# Mutating an antibody against a bacterial four-helix bundle protein

The target, a bacterial four-helix bundle protein: MANAKQIEFKKRLYRFVLRLIKFIENLKKTQTSRIISDQLLRSGTGILGTYIEGLSSSSKREYTNYFNYSLKSANESKAWVSILKDTGNGDRKEADWILKELEEYSKIFASSILTLKGKK

The starting antibody Fv: VH: EVKLVESGGDLVKPGGSLKLSCAASGFTFSDYYMSWVRQTPDKRLEWVATIDDTGVSTYYPDSVKGRFTISRDNAKNTLYLQMSSLKSEDTAMYYCARGKKPDYYYFLYWGQGTTVTVSS VL: DIELTQSPSSLTVTAGEKVTMSCKSSQSLFNQILEINDLTWYQQKPGQPPKLLIYWASIRESGVPDRFTGSGSGRDFTLTISSVQAEDLAVYYCQNDYSYPLTFGAGTKLELK

Structure prediction before any mutation:
């Protein structure tokens, strides 16, 4: 069974995705917001999806590759949320919360990749 | 040390109003969902309200929806419950509660409670 | 709404005995994405607020003695105390933390002879 820290982080990502969906559902219904939010939904859910896939990895290299995908998805999501925030779309407090969480995920995944490569 | 201290419980008549407060310390209050849970005289536990960390989303059971309003002041580290149209079945010990993690719905920390009595 | 049915409503036992109590849910509490059961157990001693014992159906909170064991999955959950001690006199509640509204069972009262 996965240890408690892995389950806690998976739950954090799961809860993050649910809160992200609520943020997207509350956006103004414009063509621009629809297009950007489709990208954000894919990249945001991708953080959780690739993390879950990585938990099934059979090698250190495969595990590292999935963490790299999760890291890239977190960074992509920051860009989309930043654009929505800077164009005045969506609740600003929620956007700030999402950006803060995404920065933490980027740090967590980057640190995990360094550890897997023997840099820590 | 996490500490939650409720206040504002009183004896009120049916149809009356009352505002409860919960002073929080020992953690970053603005990072956490907060909840009210009550215990009726027959010792049953009932969830009453939850508010997210930004104050944007609130949640209630049907039994109090429309009569109770949960709110928070993150600058004062204080949670509130505004109760109106009080009924005898609202008589209970009211607890302020916080989860183990920021957005968890099971409660690691509880205050000592404040008693609300609704009686003619 | 998820209804939790606890049985028995009360137990009277001798110190050192094994105690088992049940919590049955009207709906499955198993989250297929997280692979956990969102069922929580609390202990409440007289004059105190509830104390978290077990989360995710089977994980003991820090500081909870290992004589307390949570088990079960889906809709059927059990709390077991392997050798009851005097300080275990309390009411035990289960809680749904799967979906709103959050709901509690009515409790099982543990008494010593």

The site is helical and rich in charged side chains. In the starting model, heavy-chain CDR-H2 faces target R19, K22, K93, E94 and W97, while CDR-H3 meets E8, K11 and R15. The light-chain loops cover target I7, E8, K10, K11 and Y14.

Antibody residues are marked heavy-chain or light-chain and numbered sequentially along each chain. All structures and binding effects here are computed predictions, not measurements. Each mutant is compared with the parent, the best design up to that point.

## 1. Heavy-chain V56T + light-chain I36S

What happens when two hydrophobic side chains become small alcohols?

Result: The calculation strongly disfavors the pair. In the parent, heavy-chain V56 rests against target E94 and light-chain I36 against I7. The mutant cannot be placed reliably on the target. Lost nonpolar contact is a plausible cause, but neither mutation can be blamed alone.

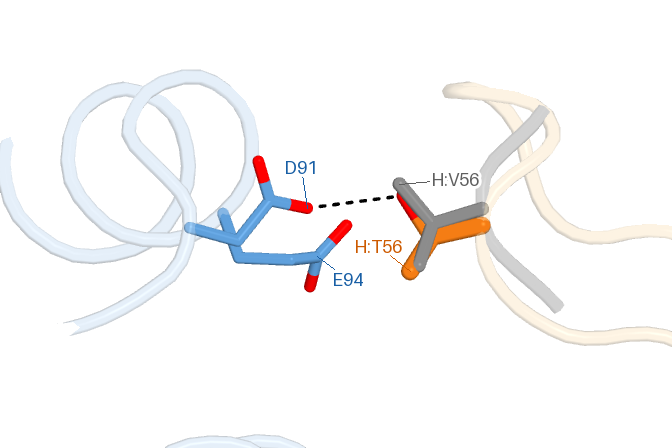
Heavy-chain V56T near target D91 and E94, with the old side chain gray, the new one orange and target residues blue. Dashes in these pictures mark polar contacts in a single prediction; the text goes by what most predictions agree on, which may be fewer bonds.

## 2. Heavy-chain T54W

Is a threonine in CDR-H2 worth trading for a much larger tryptophan?

Result: T54W is favored by the calculation and becomes the parent. Threonine touched target K93 and hydrogen-bonded to E94. Tryptophan lies across K93, D96, W97 and K100, with a backbone hydrogen bond to K93. Its broad ring probably suits the target's own tryptophan and the hydrocarbon stems of the lysines, enough to outweigh the lost salt bridge between heavy-chain K101 and target E8.

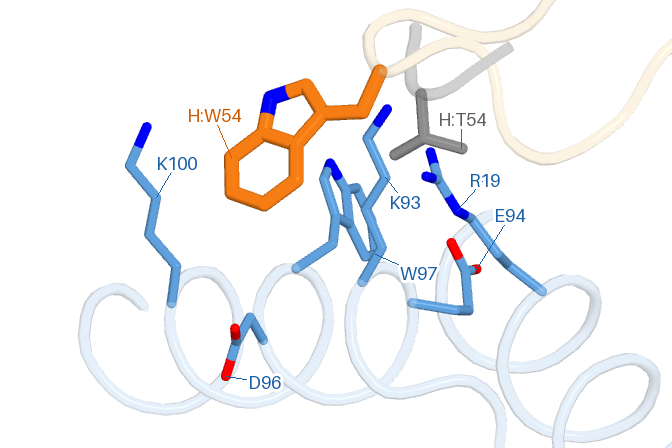
Heavy-chain T54W among target K93, E94, D96, W97 and K100.

## 3. Heavy-chain W54F + Y59Q

How does a smaller ring at 54 fare, together with glutamine at 59?

Result: This mutant is disfavored. Phenylalanine meets target K93, E94 and W97 but no longer reaches D96 or K100. Glutamine finds no lasting partner, whereas tyrosine hydrogen-bonded to target K22. Either loss could contribute.

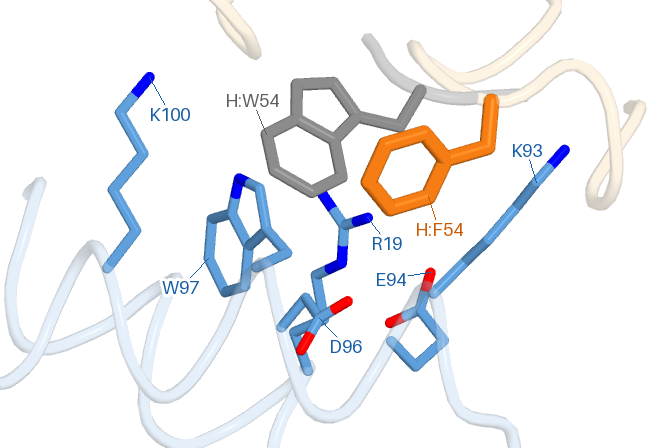
Heavy-chain W54F with target K93, E94, D96, W97 and K100.

## 4. Heavy-chain P102K

What follows when a rigid CDR-H3 proline becomes a flexible, positive lysine?

Result: The calculation favors P102K, and it is carried forward. Proline sat against target E8 and R12. Lysine keeps the R12 contact but brings its charge near R12 and K100, which hardly explains a gain. The benefit may be indirect: heavy-chain K101 regains its salt bridge to target E8, and heavy-chain D53 switches its bridge from target R19 to K100.

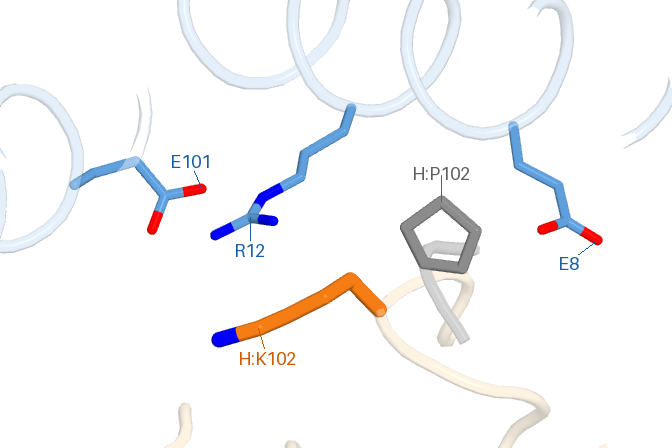
Heavy-chain P102K near target E8, R12 and E101.

## 5. Heavy-chain V56E + S57N

How do an acid and an amide fare beside the target's basic residues?

Result: They are strongly disfavored, and no dependable complex emerges. The parent's valine nestles against target K93, E94 and W97, and its serine hydrogen-bonds to R19. Glutamate might sacrifice that packing and be repelled by E94, though its effect cannot be separated from the asparagine's.

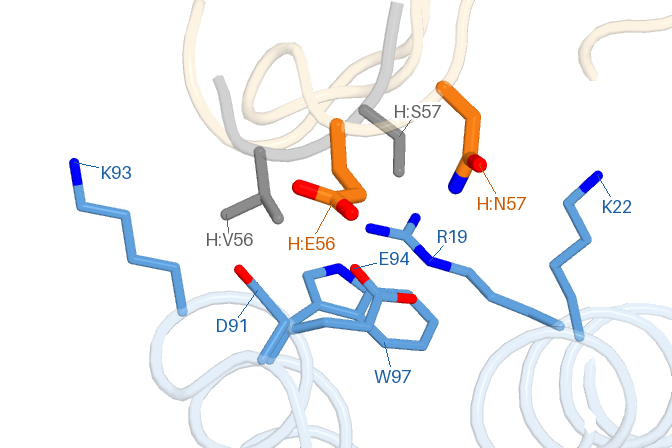
Heavy-chain V56E + S57N with target R19, K22, K93, E94 and W97.

## 6. Heavy-chain S57G + light-chain L34I

What if a serine loses its side chain while a leucine becomes its isomer?

Result: Favored by the calculation, this double mutant is the new parent. Glycine gives up the hydrogen bond to target R19 and only grazes it. Isoleucine keeps leucine's backbone hydrogen bond to target K10 and its contacts with K11 and Y14, but loses the packing against K10. Nearby, light-chain I36 gains contact with target I7, and light-chain W56 with A4. The light-chain loops may sit more snugly, but credit belongs to the pair.

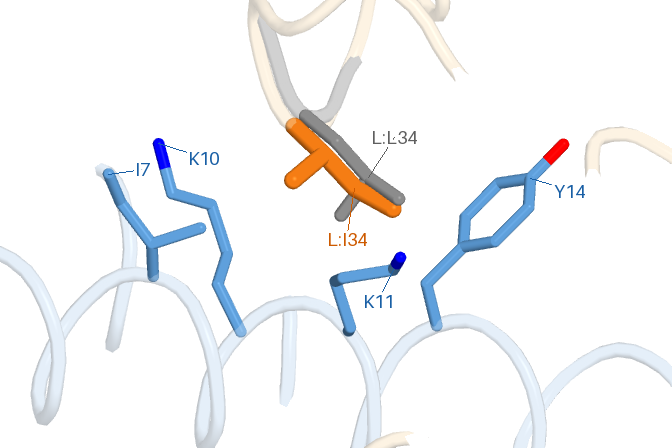
Light-chain L34I beside target I7, K10, K11 and Y14.

## 7. Heavy-chain D52T + light-chain E35Q

What is the effect of neutralizing these two acids?

Result: The mutant is strongly disfavored by the calculation. Heavy-chain D52 formed a salt bridge with target R19 and both touched and hydrogen-bonded to W97, while light-chain E35 merely brushed K10. That makes D52T the likelier cause, although the mutant gives no trustworthy structure to inspect.

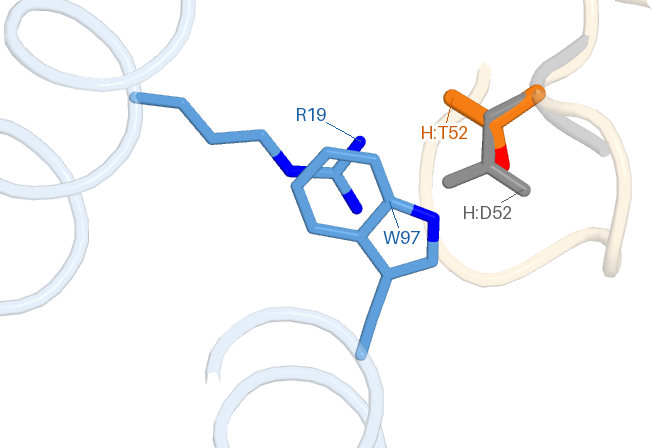
Heavy-chain D52T laid onto the parent's pose, near target R19 and W97.

## 8. Heavy-chain K102P

Now that other positions have changed, how does proline compare with lysine?

Result: The calculation strongly disfavors the reversion. Proline again touches target E8 as well as R12, and the like-charge pairing disappears. In CDR-H2, however, heavy-chain D52 and V56 lose their packing against target W97, and D52 approaches the negative E94. Position 102 may therefore influence how the whole antibody sits.

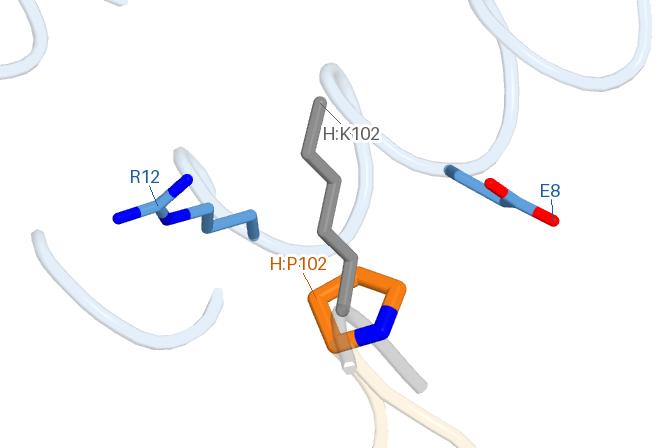
Heavy-chain K102P beside target E8 and R12.

## 9. Light-chain I34D

With target lysines close by, how does aspartate compare with isoleucine?

Result: Aspartate is strongly disfavored. Isoleucine lay against target K11 and Y14, with a backbone hydrogen bond to K10, whereas the mutant's placement is uncertain. A lysine stem and a tyrosine ring offer a largely nonpolar surface, which probably suits leucine or isoleucine better than a short, charged group.

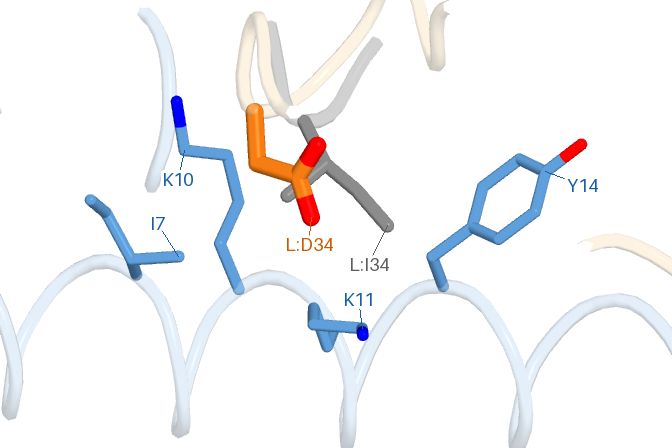
Light-chain I34D laid onto the parent's pose, with target I7, K10, K11 and Y14.

## 10. Heavy-chain Y33W

Does enlarging this CDR-H1 aromatic ring make a difference?

Result: The calculation has no clear preference, so the parent keeps tyrosine. Both rings lean on target W97, and the extra surface seems to add little. A new salt bridge from heavy-chain K102 to target E104 brings no evident net gain.

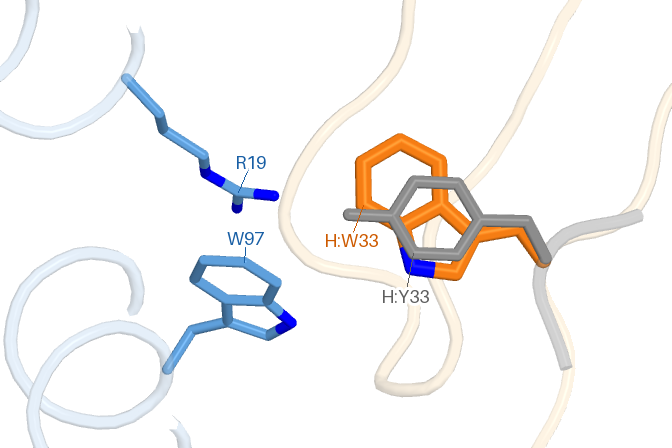
Heavy-chain Y33W next to target R19 and W97.

## 11. Heavy-chain W54T

What does restoring the original threonine do in the present parent?

Result: This reversion is strongly disfavored by the calculation. Threonine recovers its contact with target K93 and hydrogen bond to E94, but gives up tryptophan's coverage of D96, W97 and K100. Heavy-chain D53 also loses its salt bridge to K100. Broad packing appears to be worth more here than the hydrogen bond.

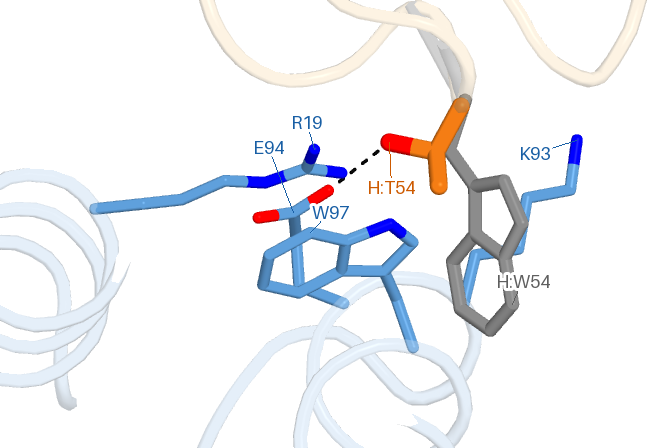
Heavy-chain W54T, with the parent laid onto the mutant's pose, near target R19, K93, E94 and W97.

## 12. Heavy-chain V56Q

How does a longer, neutral, polar side chain do in place of valine?

Result: The calculation strongly disfavors glutamine. Valine pressed against target K93 and W97, while glutamine only skims D91 and E94. This single mutation suggests that the spot suits a compact hydrophobic group, consistent with the double mutants carrying threonine or glutamate here.

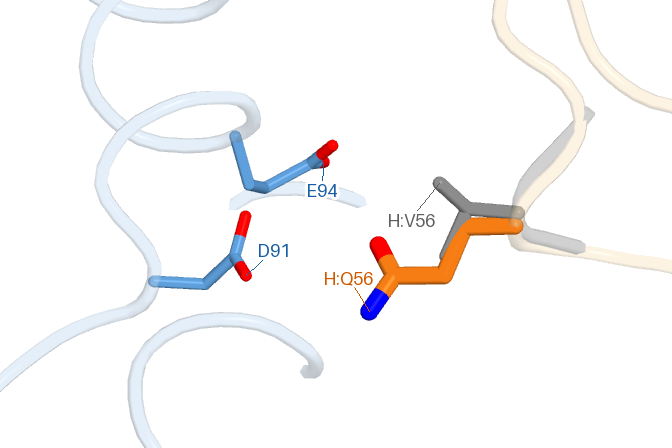
Heavy-chain V56Q, with the parent laid onto the mutant's pose, near target D91 and E94.

## 13. Heavy-chain Y33L

Can an aliphatic side chain stand in for this tyrosine?

Result: Y33L is disfavored. Tyrosine touched target W97, but leucine makes no persistent contact with the target, and heavy-chain D52 loses its packing against W97 too. Since tryptophan was tolerated, the reach and flat face of an aromatic ring probably matter.

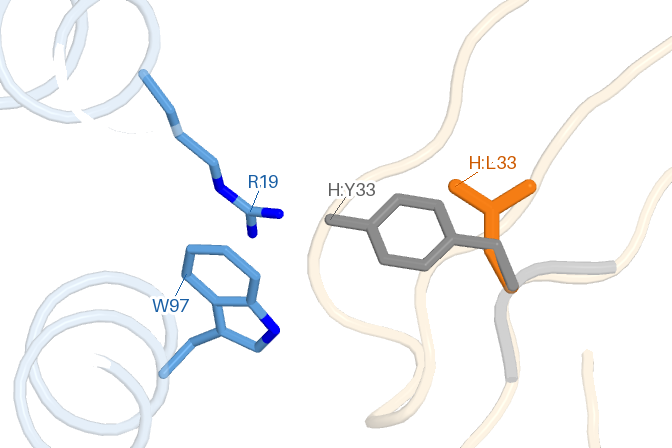
Heavy-chain Y33L with target R19 and W97.

## 14. Heavy-chain D53E + light-chain I33G

What comes of lengthening an acid while removing a hydrophobic side chain?

Result: The combination is strongly disfavored, with no convincing bound arrangement. Heavy-chain D53 hydrogen-bonded to target W97 and formed a salt bridge with K100, close to the negative E101. Light-chain I33 covered target Y14. A longer acid might upset the polar geometry, and glycine would leave Y14 less covered, but their shares are unknown.

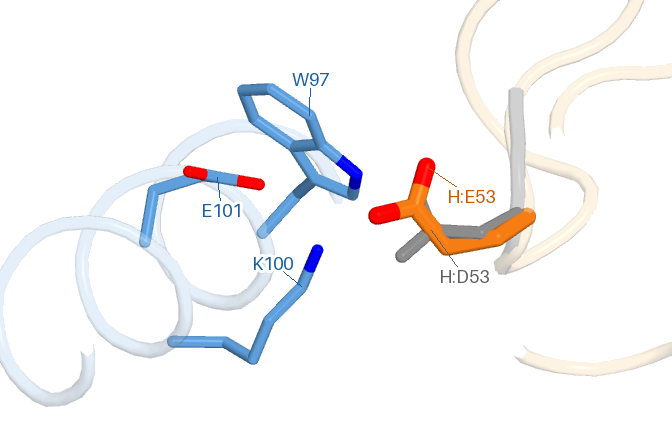
Heavy-chain D53E laid onto the parent's pose, beside target W97, K100 and E101.

## 15. Heavy-chain W54Y

Can tyrosine, also aromatic and able to donate a hydrogen bond, replace tryptophan?

Result: Tyrosine is strongly disfavored by the calculation. It touches target D96, W97 and K100 just as tryptophan does, so its own contacts do not explain the drop. Heavy-chain D52 and V56 do lose their packing against W97, which hints that tryptophan's shape helps seat the surrounding loop.

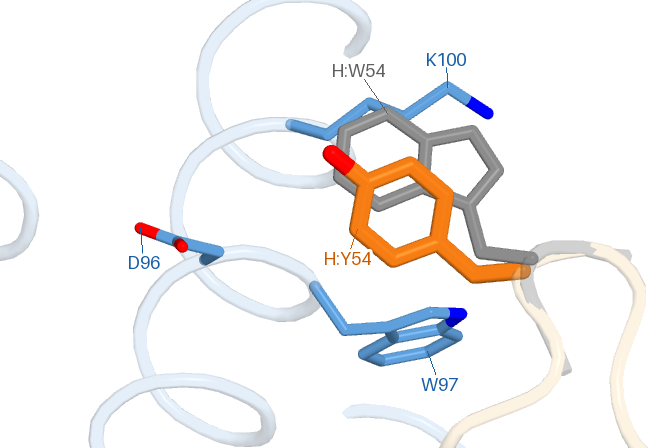
Heavy-chain W54Y against target D96, W97 and K100.

## 16. Light-chain D97S

What happens when a CDR-L3 aspartate becomes serine?

Result: The calculation strongly disfavors D97S. Both residues make only glancing contact with target R15, so direct interactions offer no explanation. Heavy-chain D52 and V56 again lose packing against target W97. The aspartate might support the antibody's loops or complement the site's positive charge, but that is conjecture.

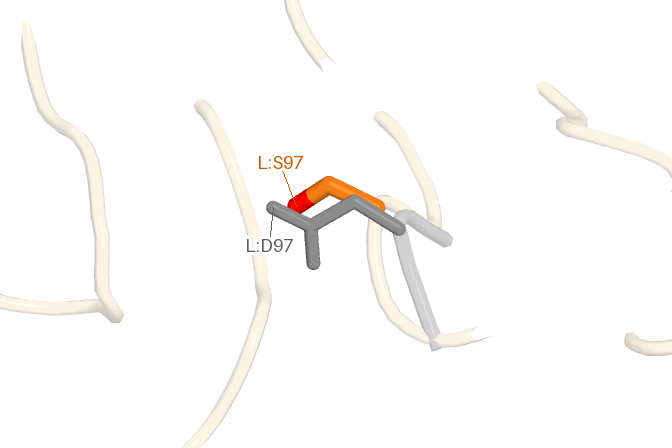
Light-chain D97S, with no target residue close enough to be drawn.

## 17. Light-chain N31T + I36V

How does CDR-L1 respond to two slightly smaller side chains?

Result: The pair is neither favored nor disfavored to any clear degree, and the parent stays. Threonine settles against target Y14, which asparagine scarcely reached. Valine keeps isoleucine's contact with target I7 but loses K11. The gain and loss may cancel.

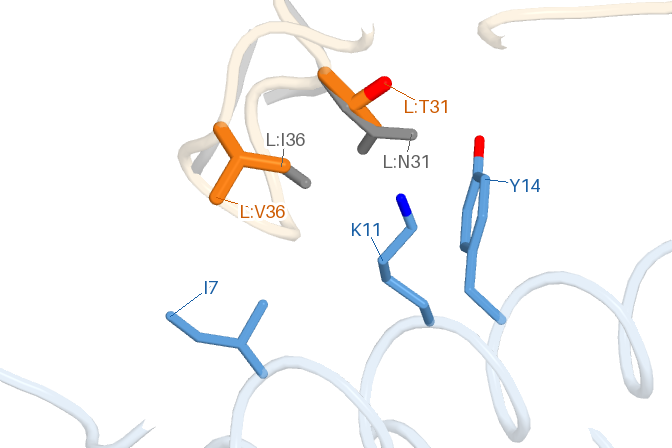
Light-chain N31T + I36V with target I7, K11 and Y14.

## The best design

The best design carries heavy-chain T54W + S57G + P102K and light-chain L34I. The calculation strongly favors it over the starting antibody, and its interface is predicted with confidence.

Its sequence: VH: EVKLVESGGDLVKPGGSLKLSCAASGFTFSDYYMSWVRQTPDKRLEWVATIDDWGVGTYYPDSVKGRFTISRDNAKNTLYLQMSSLKSEDTAMYYCARGKKKDYYYFLYWGQGTTVTVSS VL: DIELTQSPSSLTVTAGEKVTMSCKSSQSLFNQIIEINDLTWYQQKPGQPPKLLIYWASIRESGVPDRFTGSGSGRDFTLTISSVQAEDLAVYYCQNDYSYPLTFGAGTKLELK

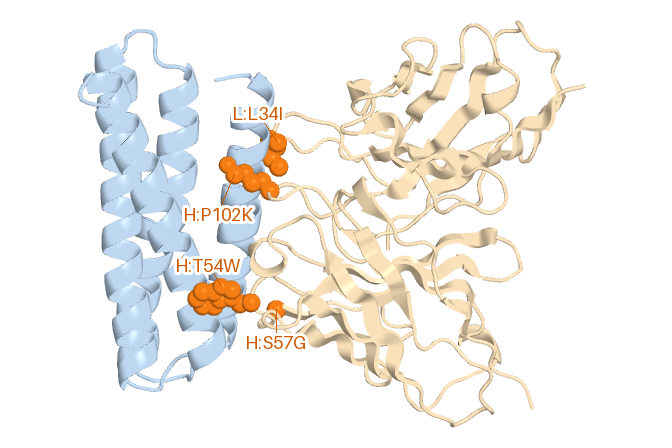
The whole final complex, with the target pale blue, the antibody pale orange and side chains that differ from the start as orange spheres.

## What does this target want from a binder?

The predictions favor a close fit around target W97. That means tryptophan at heavy-chain 54, a compact hydrophobic valine at 56 and an aromatic ring at 33. Heavy-chain aspartates 52 and 53 hydrogen-bond to W97 and form salt bridges with target R19 and K100, respectively. They look worth keeping, although each was changed only in a double mutant.

On the other side of the site, the favored design lays hydrophobic light-chain I33, I34, I36 and W56 along the helix bearing target I7, K11 and Y14. Light-chain D38 and heavy-chain D103 pair with the charge of K11, and heavy-chain Y104 and Y105 rest against target R15. The predictions also prefer lysine over proline at heavy-chain 102 and aspartate over serine at light-chain 97, for reasons their direct contacts do not reveal.

The calculation argues against polar or charged replacements at heavy-chain 56, an acid at light-chain 34, leucine at heavy-chain 33 and smaller side chains at heavy-chain 54. Charged as this target is, predicted binding seems to depend heavily on covering its aromatic rings and the nonpolar stems of its lysines.